# Fitting a minibinder to a YCII-related domain-containing protein

A surface that mixes nonpolar patches with charged groups poses a chemical problem: a binder must cover the hydrocarbon while leaving each charge with water or a partner. The target here, a YCII-related domain-containing protein, offers such a site to an 86-residue minibinder. All structures and binding effects below are computed, and experiments would be needed to confirm them.

Target sequence: MPQYLIAFNDEWVQEHTPEELVQKSKASMAVLDEMKQAGVFVFADGGIDASTAICNVRAKDGEPVFCDGPYVETKEHLGGFTVIQAPDDESARYWAGRVAVALDWPQEVHRFPGPRRPEAVDGTNAASRS

Starting binder: SNKGPNSPKAKRLKKELKKLIKVAEDQLEELYKKGDPESISEDEYEEVFDQIQELKDIADYHELDEDELEEMIKIVYLIIRYLMLR

Computed backbone of the complex, before any changes:
């Protein structure tokens, strides 16, 4: 069953009043409960920003080089995500829509690609050449 | 203008901070009362509870300027976002 990442950057989150957050919290918890009941929930976390980045690391001459904090050149920082397993893109769009409405900020949805089957493609994909 | 703890903006931010801390407290307890360890474990509950109590103590017993209050508001908002996706 394909897995999907429903993600947002910290910069996409608009602040809400405390009163609004009470209702959005209830709506969000209800959506996640429905995901768990439907067997689609894998993992989620929404409490990420630049301050939670413990380091960034890159390779230099075959060695890791660590710096504190987020990658310096990034313009937007990971804010959170929900990982689900769903049978197809239509189902993933449904759940992502439920999340976006409940949280009231944008989400971006990615399917984690699986291996391509030769008969599942029309031809020229690199995976089909094996 | 004055960014001290008694500025009009600082007073408004402090009221907002205290309301947000209450939201986080209520949200944590509601989540915990569900009794589902996969939503929140005993260890996760204790960690978040301790964090919320520490922020509450700072908000109640320290004089914070506008910048410190804005920073604390973000920290509480991140806790609320964490709990929203549980």
């Amino acid at each position: 069953m394909p897995q999907y990442l429903i993600a947002f950057n910290d910069e996409w989150v608009q602040e809400h009043t405390p009163e609004e957050l009470v209702q959005k919290s209830k709506a969000s918890m209800a959506v996640l409960d429905e995901m768990k009941q439907a067997g689609v929930f894998v993992f989620a976390d929404g409490g990420i920003d630049a301050s939670t980045a413990i380091c960034n690391v890159r390779a230099k001459d075959g060695e890791p080089v660590f710096c504190d904090g987020p990658y310096v050149e990034t313009k937007e920082h990971l804010g959170g995500f929900t990982v689900i397993q769903a049978p197809d893109d239509e189902s993933a769009r449904y759940w992502a829509g439920r999340v976006a409405v409940a949280l009231d900020w944008p989400q971006e949805v990615h399917r984690f690609p699986g291996p391509r089957r030769p008969e599942a493609v029309d031809g020229t994909n690199a995976a089909s050449r094996s | 203008s004055n960014k001290g703890p008694n500025s009009p903006k600082a007073k408004r931010l402090k009221k907002e901070l205290k309301k947000l801390i209450k939201v986080a407290e209520d949200q944590l307890e509601e989540l915990y009362k569900k009794g589902d360890p996969e939503s929140i474990s005993e260890d996760e509950y204790e960690e978040v509870f301790d964090q919320i109590q520490e922020l509450k103590d700072i908000a109640d017993y320290h004089e914070l300027d506008e910048d410190e209050l804005e920073e604390m508001i973000k920290i509480v908002y991140l806790i609320i976002r964490y709990l929203m996706l549980r």

Binder helix 1 runs along the target from P18 to D33. Helix 3 meets the same target helix, the stretch from D45 to D49, and nearby D10, L103 and W105. Each step applies one or two swaps to the best design so far, and only a superior variant is carried forward.

## Step 1: K19E

K19E is about level with the start by the score and is not kept. The binder's lysine rests against target P18 and forms a salt bridge with target E19. Glutamate retains only the proline contact, which suggests that the bridge contributes little.

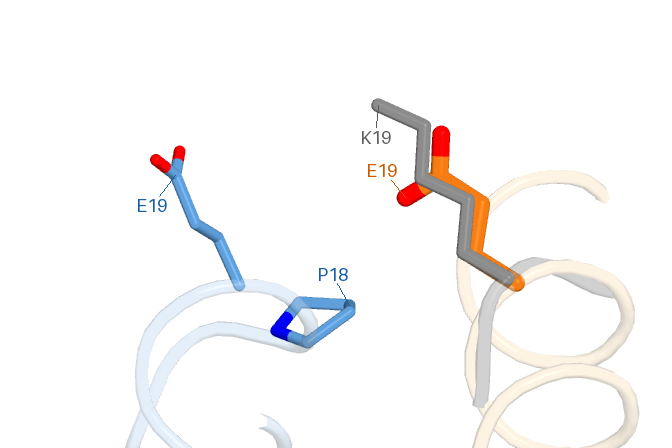
K19E beside target P18 and E19, with the old side chain gray, the new one orange and target residues blue. These views use one predicted model apiece and draw its polar contacts as dashes; the description keeps to bonds found in a majority of the models.

## Step 2: I52L

I52L leaves the score essentially unchanged. The position lies in binder helix 2, where neither isomer makes steady contact with the target.

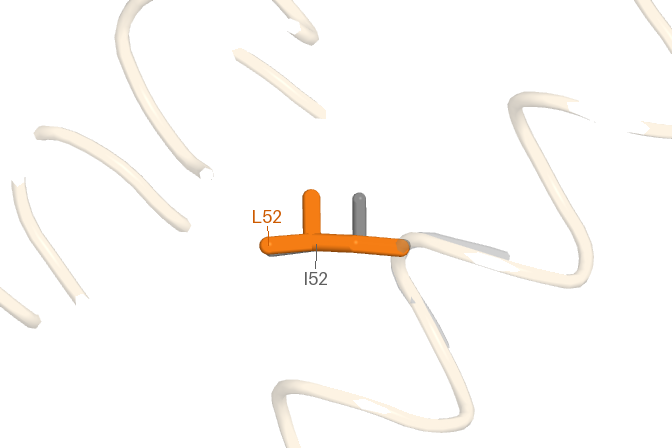
I52L, with no target residue near enough to draw.

## Step 3: S39V/L85F

Together, S39V and L85F score on a par with the start. Valine cannot make the loop serine's hydrogen bond to target K36. In helix 3, phenylalanine exchanges target L32 for F8 and A44, while binder M84 loses target L103 and W105. Gains and losses may cancel.

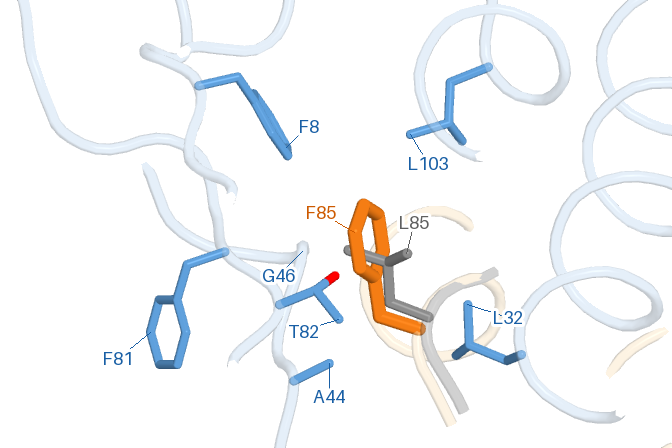
L85F among target F8, L32, A44, G46 and L103.

## Step 4: E16L/K19E

E16L/K19E is superior by the score, and both swaps are carried forward. In helix 1, binder E16 only grazes target P18, whereas leucine settles against its nonpolar ring. K19E again removes the bridge to target E19. Since that swap alone is neutral, the leucine is the likely source of the gain.

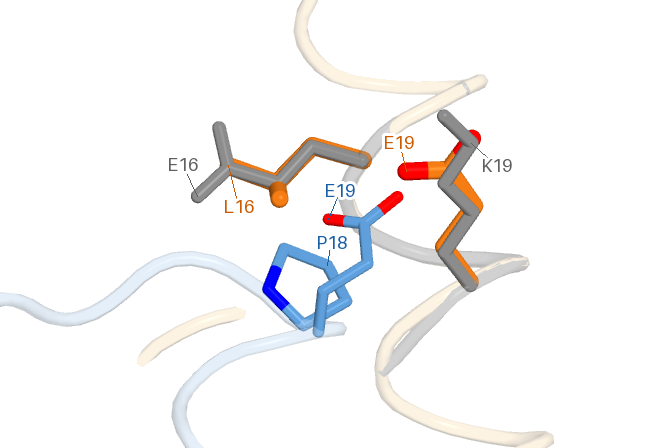
E16L and K19E near target P18 and E19.

## Step 5: E19Q/Y77R

By the score, E19Q/Y77R is far inferior to the best design so far. Beforehand, binder E19 lies against target P18, and Y77 of helix 3 against target L21. The variant cannot be placed reliably on the target, so no new contacts explain the loss or single out either swap.

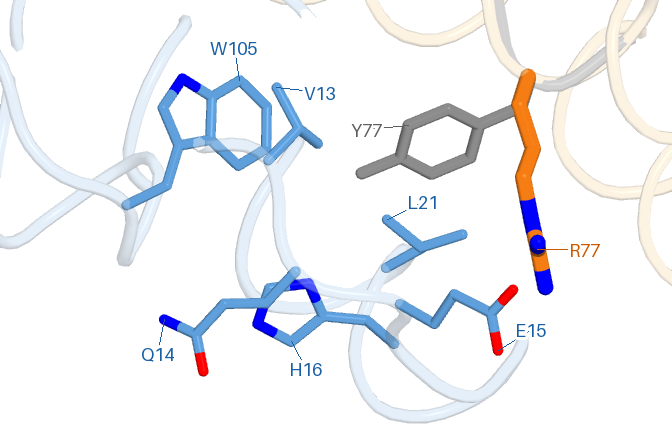
Y77R overlaid on the earlier pose, near target V13, E15, H16 and L21.

## Step 6: K33G

K33G makes no appreciable difference to the score. Neither residue at this helix 1 position holds a contact with the target. Glycine generally destabilizes helices, but no such cost is evident here.

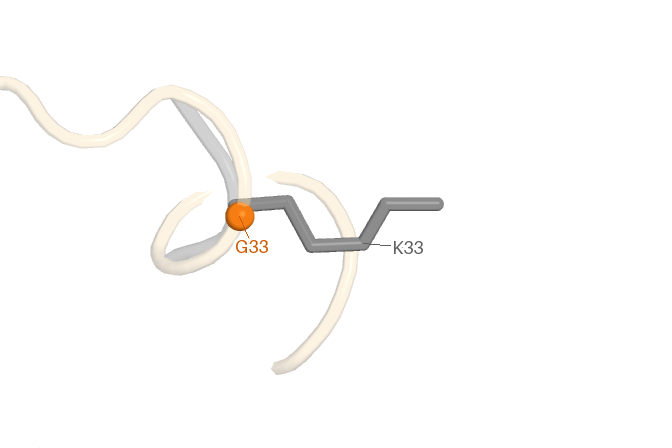
K33G, with no target residue within drawing range.

## Step 7: S39E/M84L

S39E/M84L is inferior by the score. The binder's new glutamate forms a salt bridge with target K36 but approaches the like charge of target D33. In helix 3, branched leucine loses methionine's packing against target S28 and W105. Binder E30 also loses its bridge to target K26. Repulsion, poorer fit or both could be responsible.

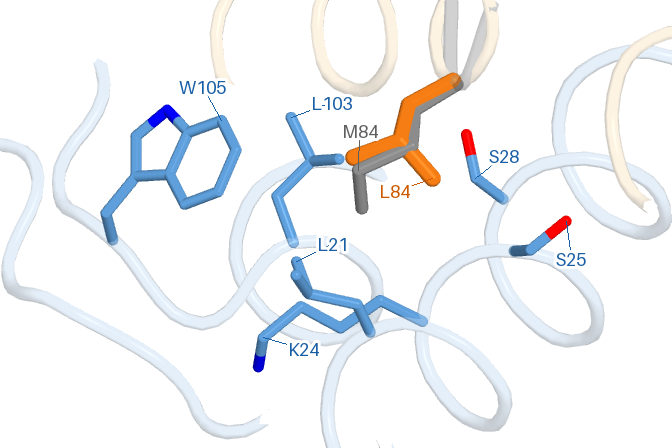
M84L among target K24, S25, S28, L103 and W105.

## Step 8: E19D/L20P

The pair E19D/L20P also proves inferior by the score. Aspartate still meets target P18, but the binder's new proline hardly reaches it, and binder L16 loses it. Proline lacks the backbone hydrogen that helices use for bonding, so distortion of helix 1 is a plausible cause, though neither swap is isolated.

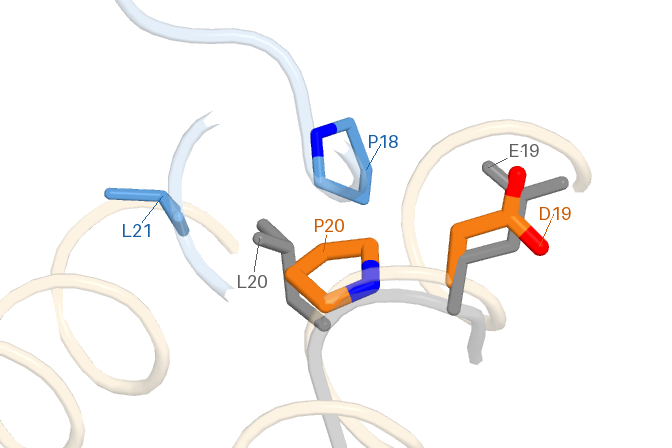
E19D and L20P beside target P18 and L21.

## Step 9: L20K/S39L

With L20K/S39L, the design is far inferior by the score. No dependable bound arrangement emerges. One swap puts a charge where leucine covers target P18, and the other removes the hydroxyl that bonds to target K36. Other swaps at binder position 39 do less harm, which casts suspicion on the lysine.

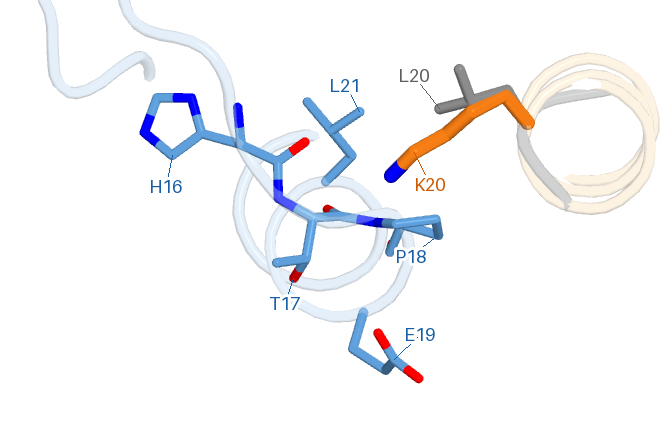
L20K superimposed on the earlier pose, near target P18, E19 and L21.

## Step 10: S39A

S39A scores about the same as the best design so far, so serine stays. Alanine loses the hydrogen bond and merely brushes target K36, implying that this bond is dispensable.

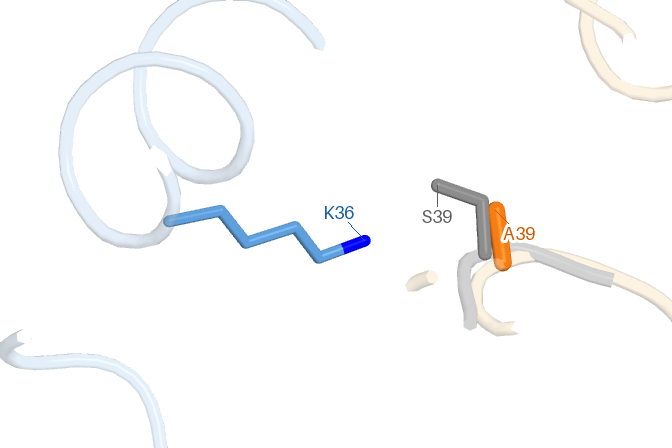
S39A next to target K36.

## Step 11: K34E/R81T

K34E/R81T is far inferior by the score, and its placement on the target is uncertain. Before the swaps, binder K34 in helix 1 pairs with target D33. Binder R81 in helix 3 pairs with target D10 and hydrogen bonds to the target backbone at G46, I48 and G79. Glutamate would face a like charge, and threonine is short and neutral, so either could be damaging.

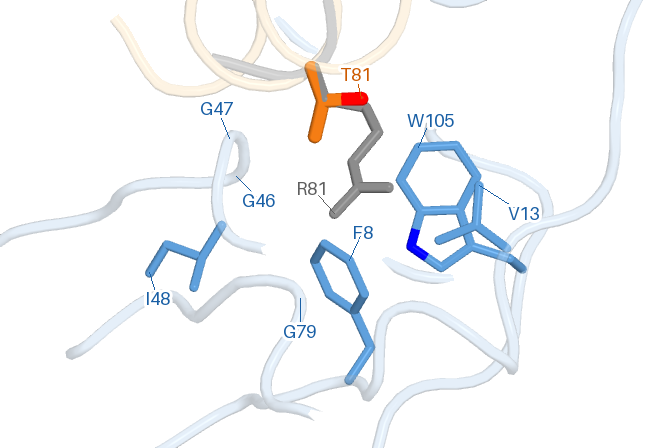
R81T laid onto the earlier pose, among target V13, G46, I48, G79 and W105.

## Step 12: Y77R

On its own, Y77R is superior by the score and is kept. Tyrosine's contact with target L21 gives way to an arginine that lies along target E15 and hydrogen bonds to the backbone of H16. This apparently outweighs lost packing against target V22 and W105.

The variant in step 5 differs only by E19Q, which implicates that swap, at least alongside R77, although the contacts do not say why. A poor pair can thus conceal a useful swap.

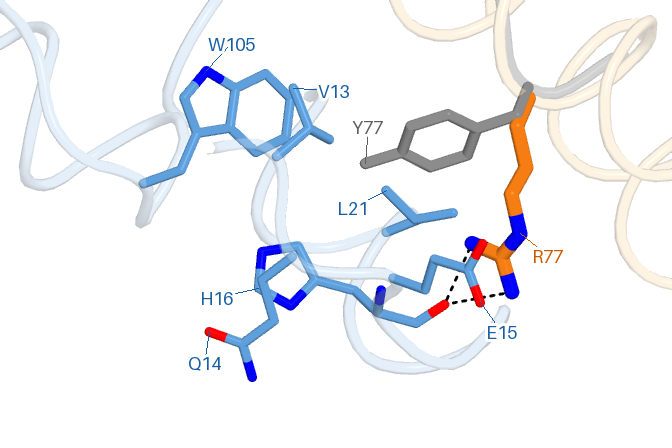
Y77R beside target E15, H16 and L21.

## Step 13: E19L/R81Y

The score rates E19L/R81Y far inferior, and no trustworthy complex is predicted. Leucine replaces the binder's glutamate at target P18, while tyrosine cannot reproduce arginine's salt bridge to target D10. Both variants lacking binder R81 fare badly, suggesting that it matters, but each carries a second swap.

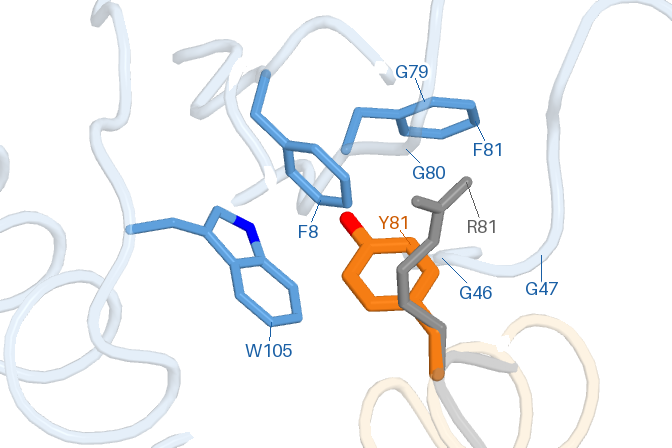
R81Y overlaid on the earlier pose, near target F8, G46, G79 and W105.

## Step 14: K74R

K74R is roughly neutral by the score and is not adopted. In the best design so far, this helix 3 lysine scarcely reaches target D49, whereas arginine forms a salt bridge with it. An added ion pair need not improve predicted binding, perhaps because both charges must shed water.

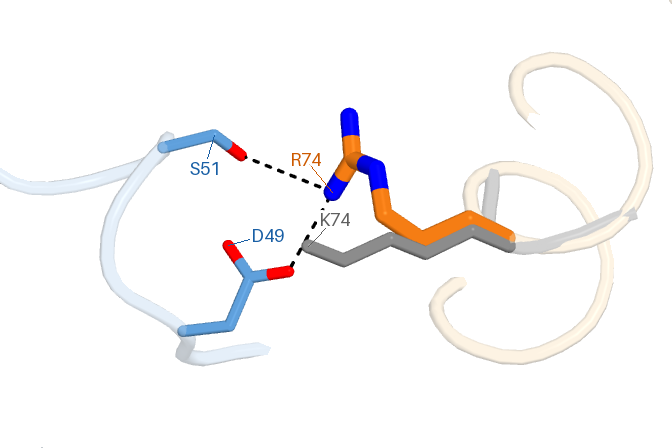
K74R near target D49 and S51.

## Step 15: K34Y/M84L

K34Y/M84L is inferior by a wide margin in the score. The binder shifts, and neither new side chain keeps a steady contact. The bridge to target D33 disappears, as does methionine's packing around target S25 and L103, and binder R81 loses bonds to the target backbone. M84L now appears in two inferior pairs, hinting that flexible methionine fits better.

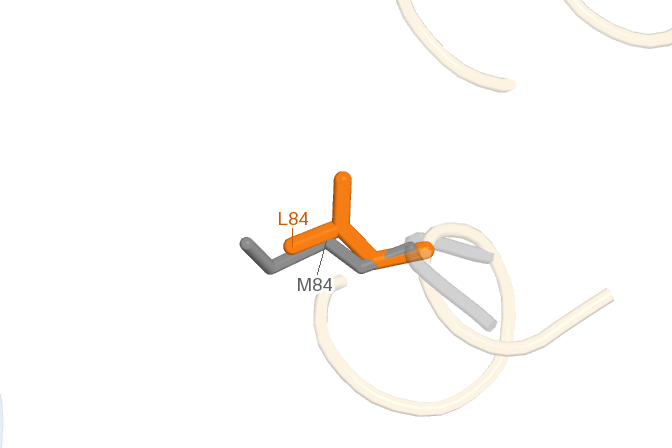
M84L with the old binder laid onto the new pose and no target residue close enough to draw.

## Step 16: K18Q/Y82K

K18Q/Y82K is superior by the score, and both swaps are retained. Binder position 18, in helix 1, has no steady target contact before or after. In helix 3, tyrosine only skims target D45, G46 and G47, while lysine forms a salt bridge with D45.

Binder D36 also gains a bridge to target K36, and binder M84 regains target W105, although binder R81 loses its bonds to the target backbone. Better charge pairing is a reasonable explanation, but neither swap is tested alone.

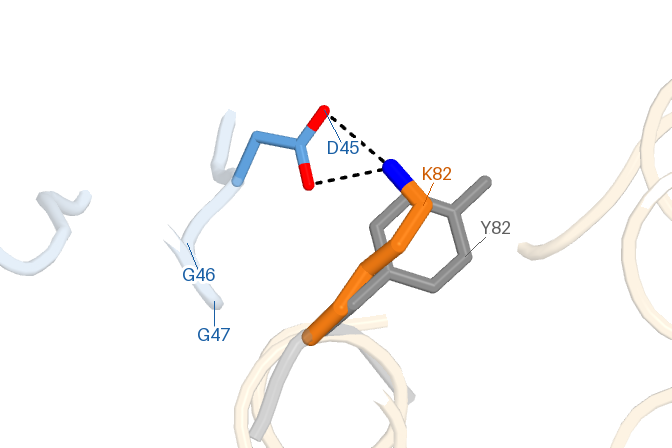
Y82K beside target D45, G46 and G47.

## Step 17: L31Y/L78E

L31Y/L78E comes out inferior by the score. Tyrosine preserves helix 1's contact with target M29. In helix 3, glutamate still touches target G47 but brings a negative charge close to target D49, where leucine had packed. That repulsion may explain the decline, along with the lost bridge from binder D36 to target K36.

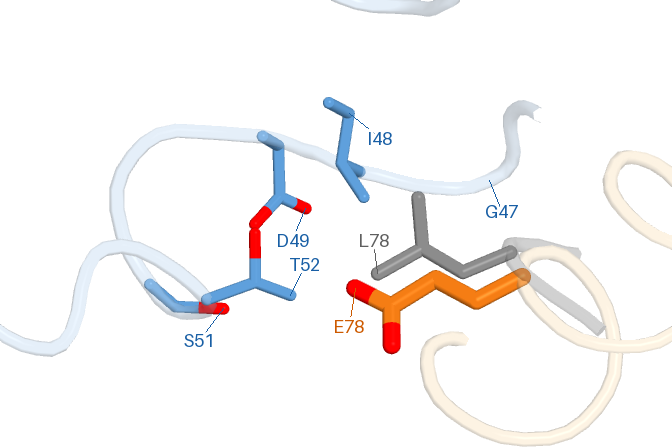
L78E near target G47, I48 and D49.

## Step 18: E38Q

E38Q leaves the score about where it was. This binder loop residue is at the fringe of target K36 in either form, and glutamine's faint contact with target F41 seems to add little.

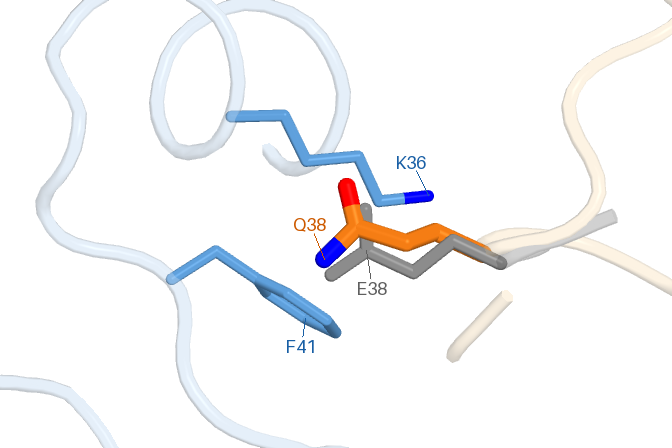
E38Q near target K36 and F41.

## Step 19: E19S/L20M

By the score, E19S/L20M is inferior. Serine maintains contact with target P18, but methionine only brushes P18 and L21, where leucine sat against the proline. Looser cover of the ring may be the cause, though the swaps cannot be separated.

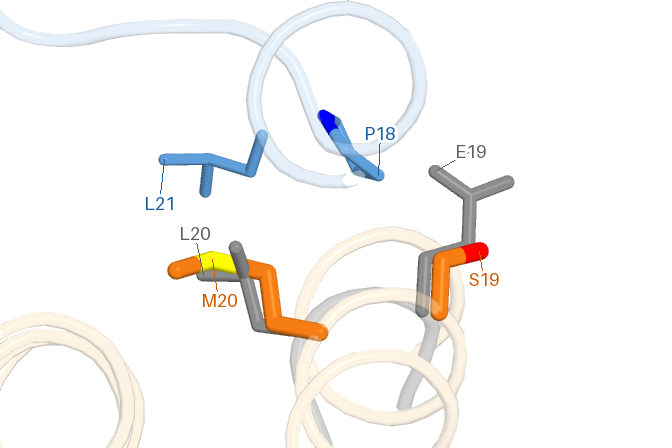
E19S and L20M beside target P18 and L21.

## The design with E16L/K18Q/K19E/Y77R/Y82K

The best design overall comes from step 16 and includes the swaps from steps 4 and 12. It is far superior to the start by the score, and its interface is predicted with confidence.

Final binder: SNKGPNSPKAKRLKKLLQELIKVAEDQLEELYKKGDPESISEDEYEEVFDQIQELKDIADYHELDEDELEEMIKIVRLIIRKLMLR

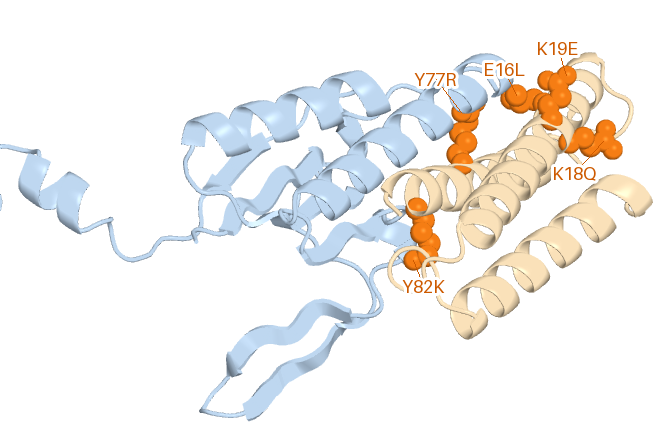
The final complex, with the target pale blue, the binder pale orange and side chains that differ from the start as orange spheres.

## What this target wants from a binder

On helix 1, the predictions favor nonpolar cover for target P18, supplied by binder L16 and L20. Glutamate is compatible with position 19 beside them. Farther along, binder Q27 hydrogen bonds to target S25, binder L31 covers target M29, and binder K34 pairs with target D33.

On helix 3, they favor long, positive side chains: R77 for the target backbone at H16, R81 for target D10 and K82 for target D45. Nonpolar residues complete this face, with binder L78 at target G47, M84 at target L103 and W105, and L85 at target F8.

The predictions argue against proline, lysine or methionine at binder position 20, acids facing target D33 or D49, and replacing binder K34, R81 or M84, although these warnings all rest on paired swaps. Single swaps at binder positions 33, 38, 39, 52 and 74 leave predicted binding much as it was.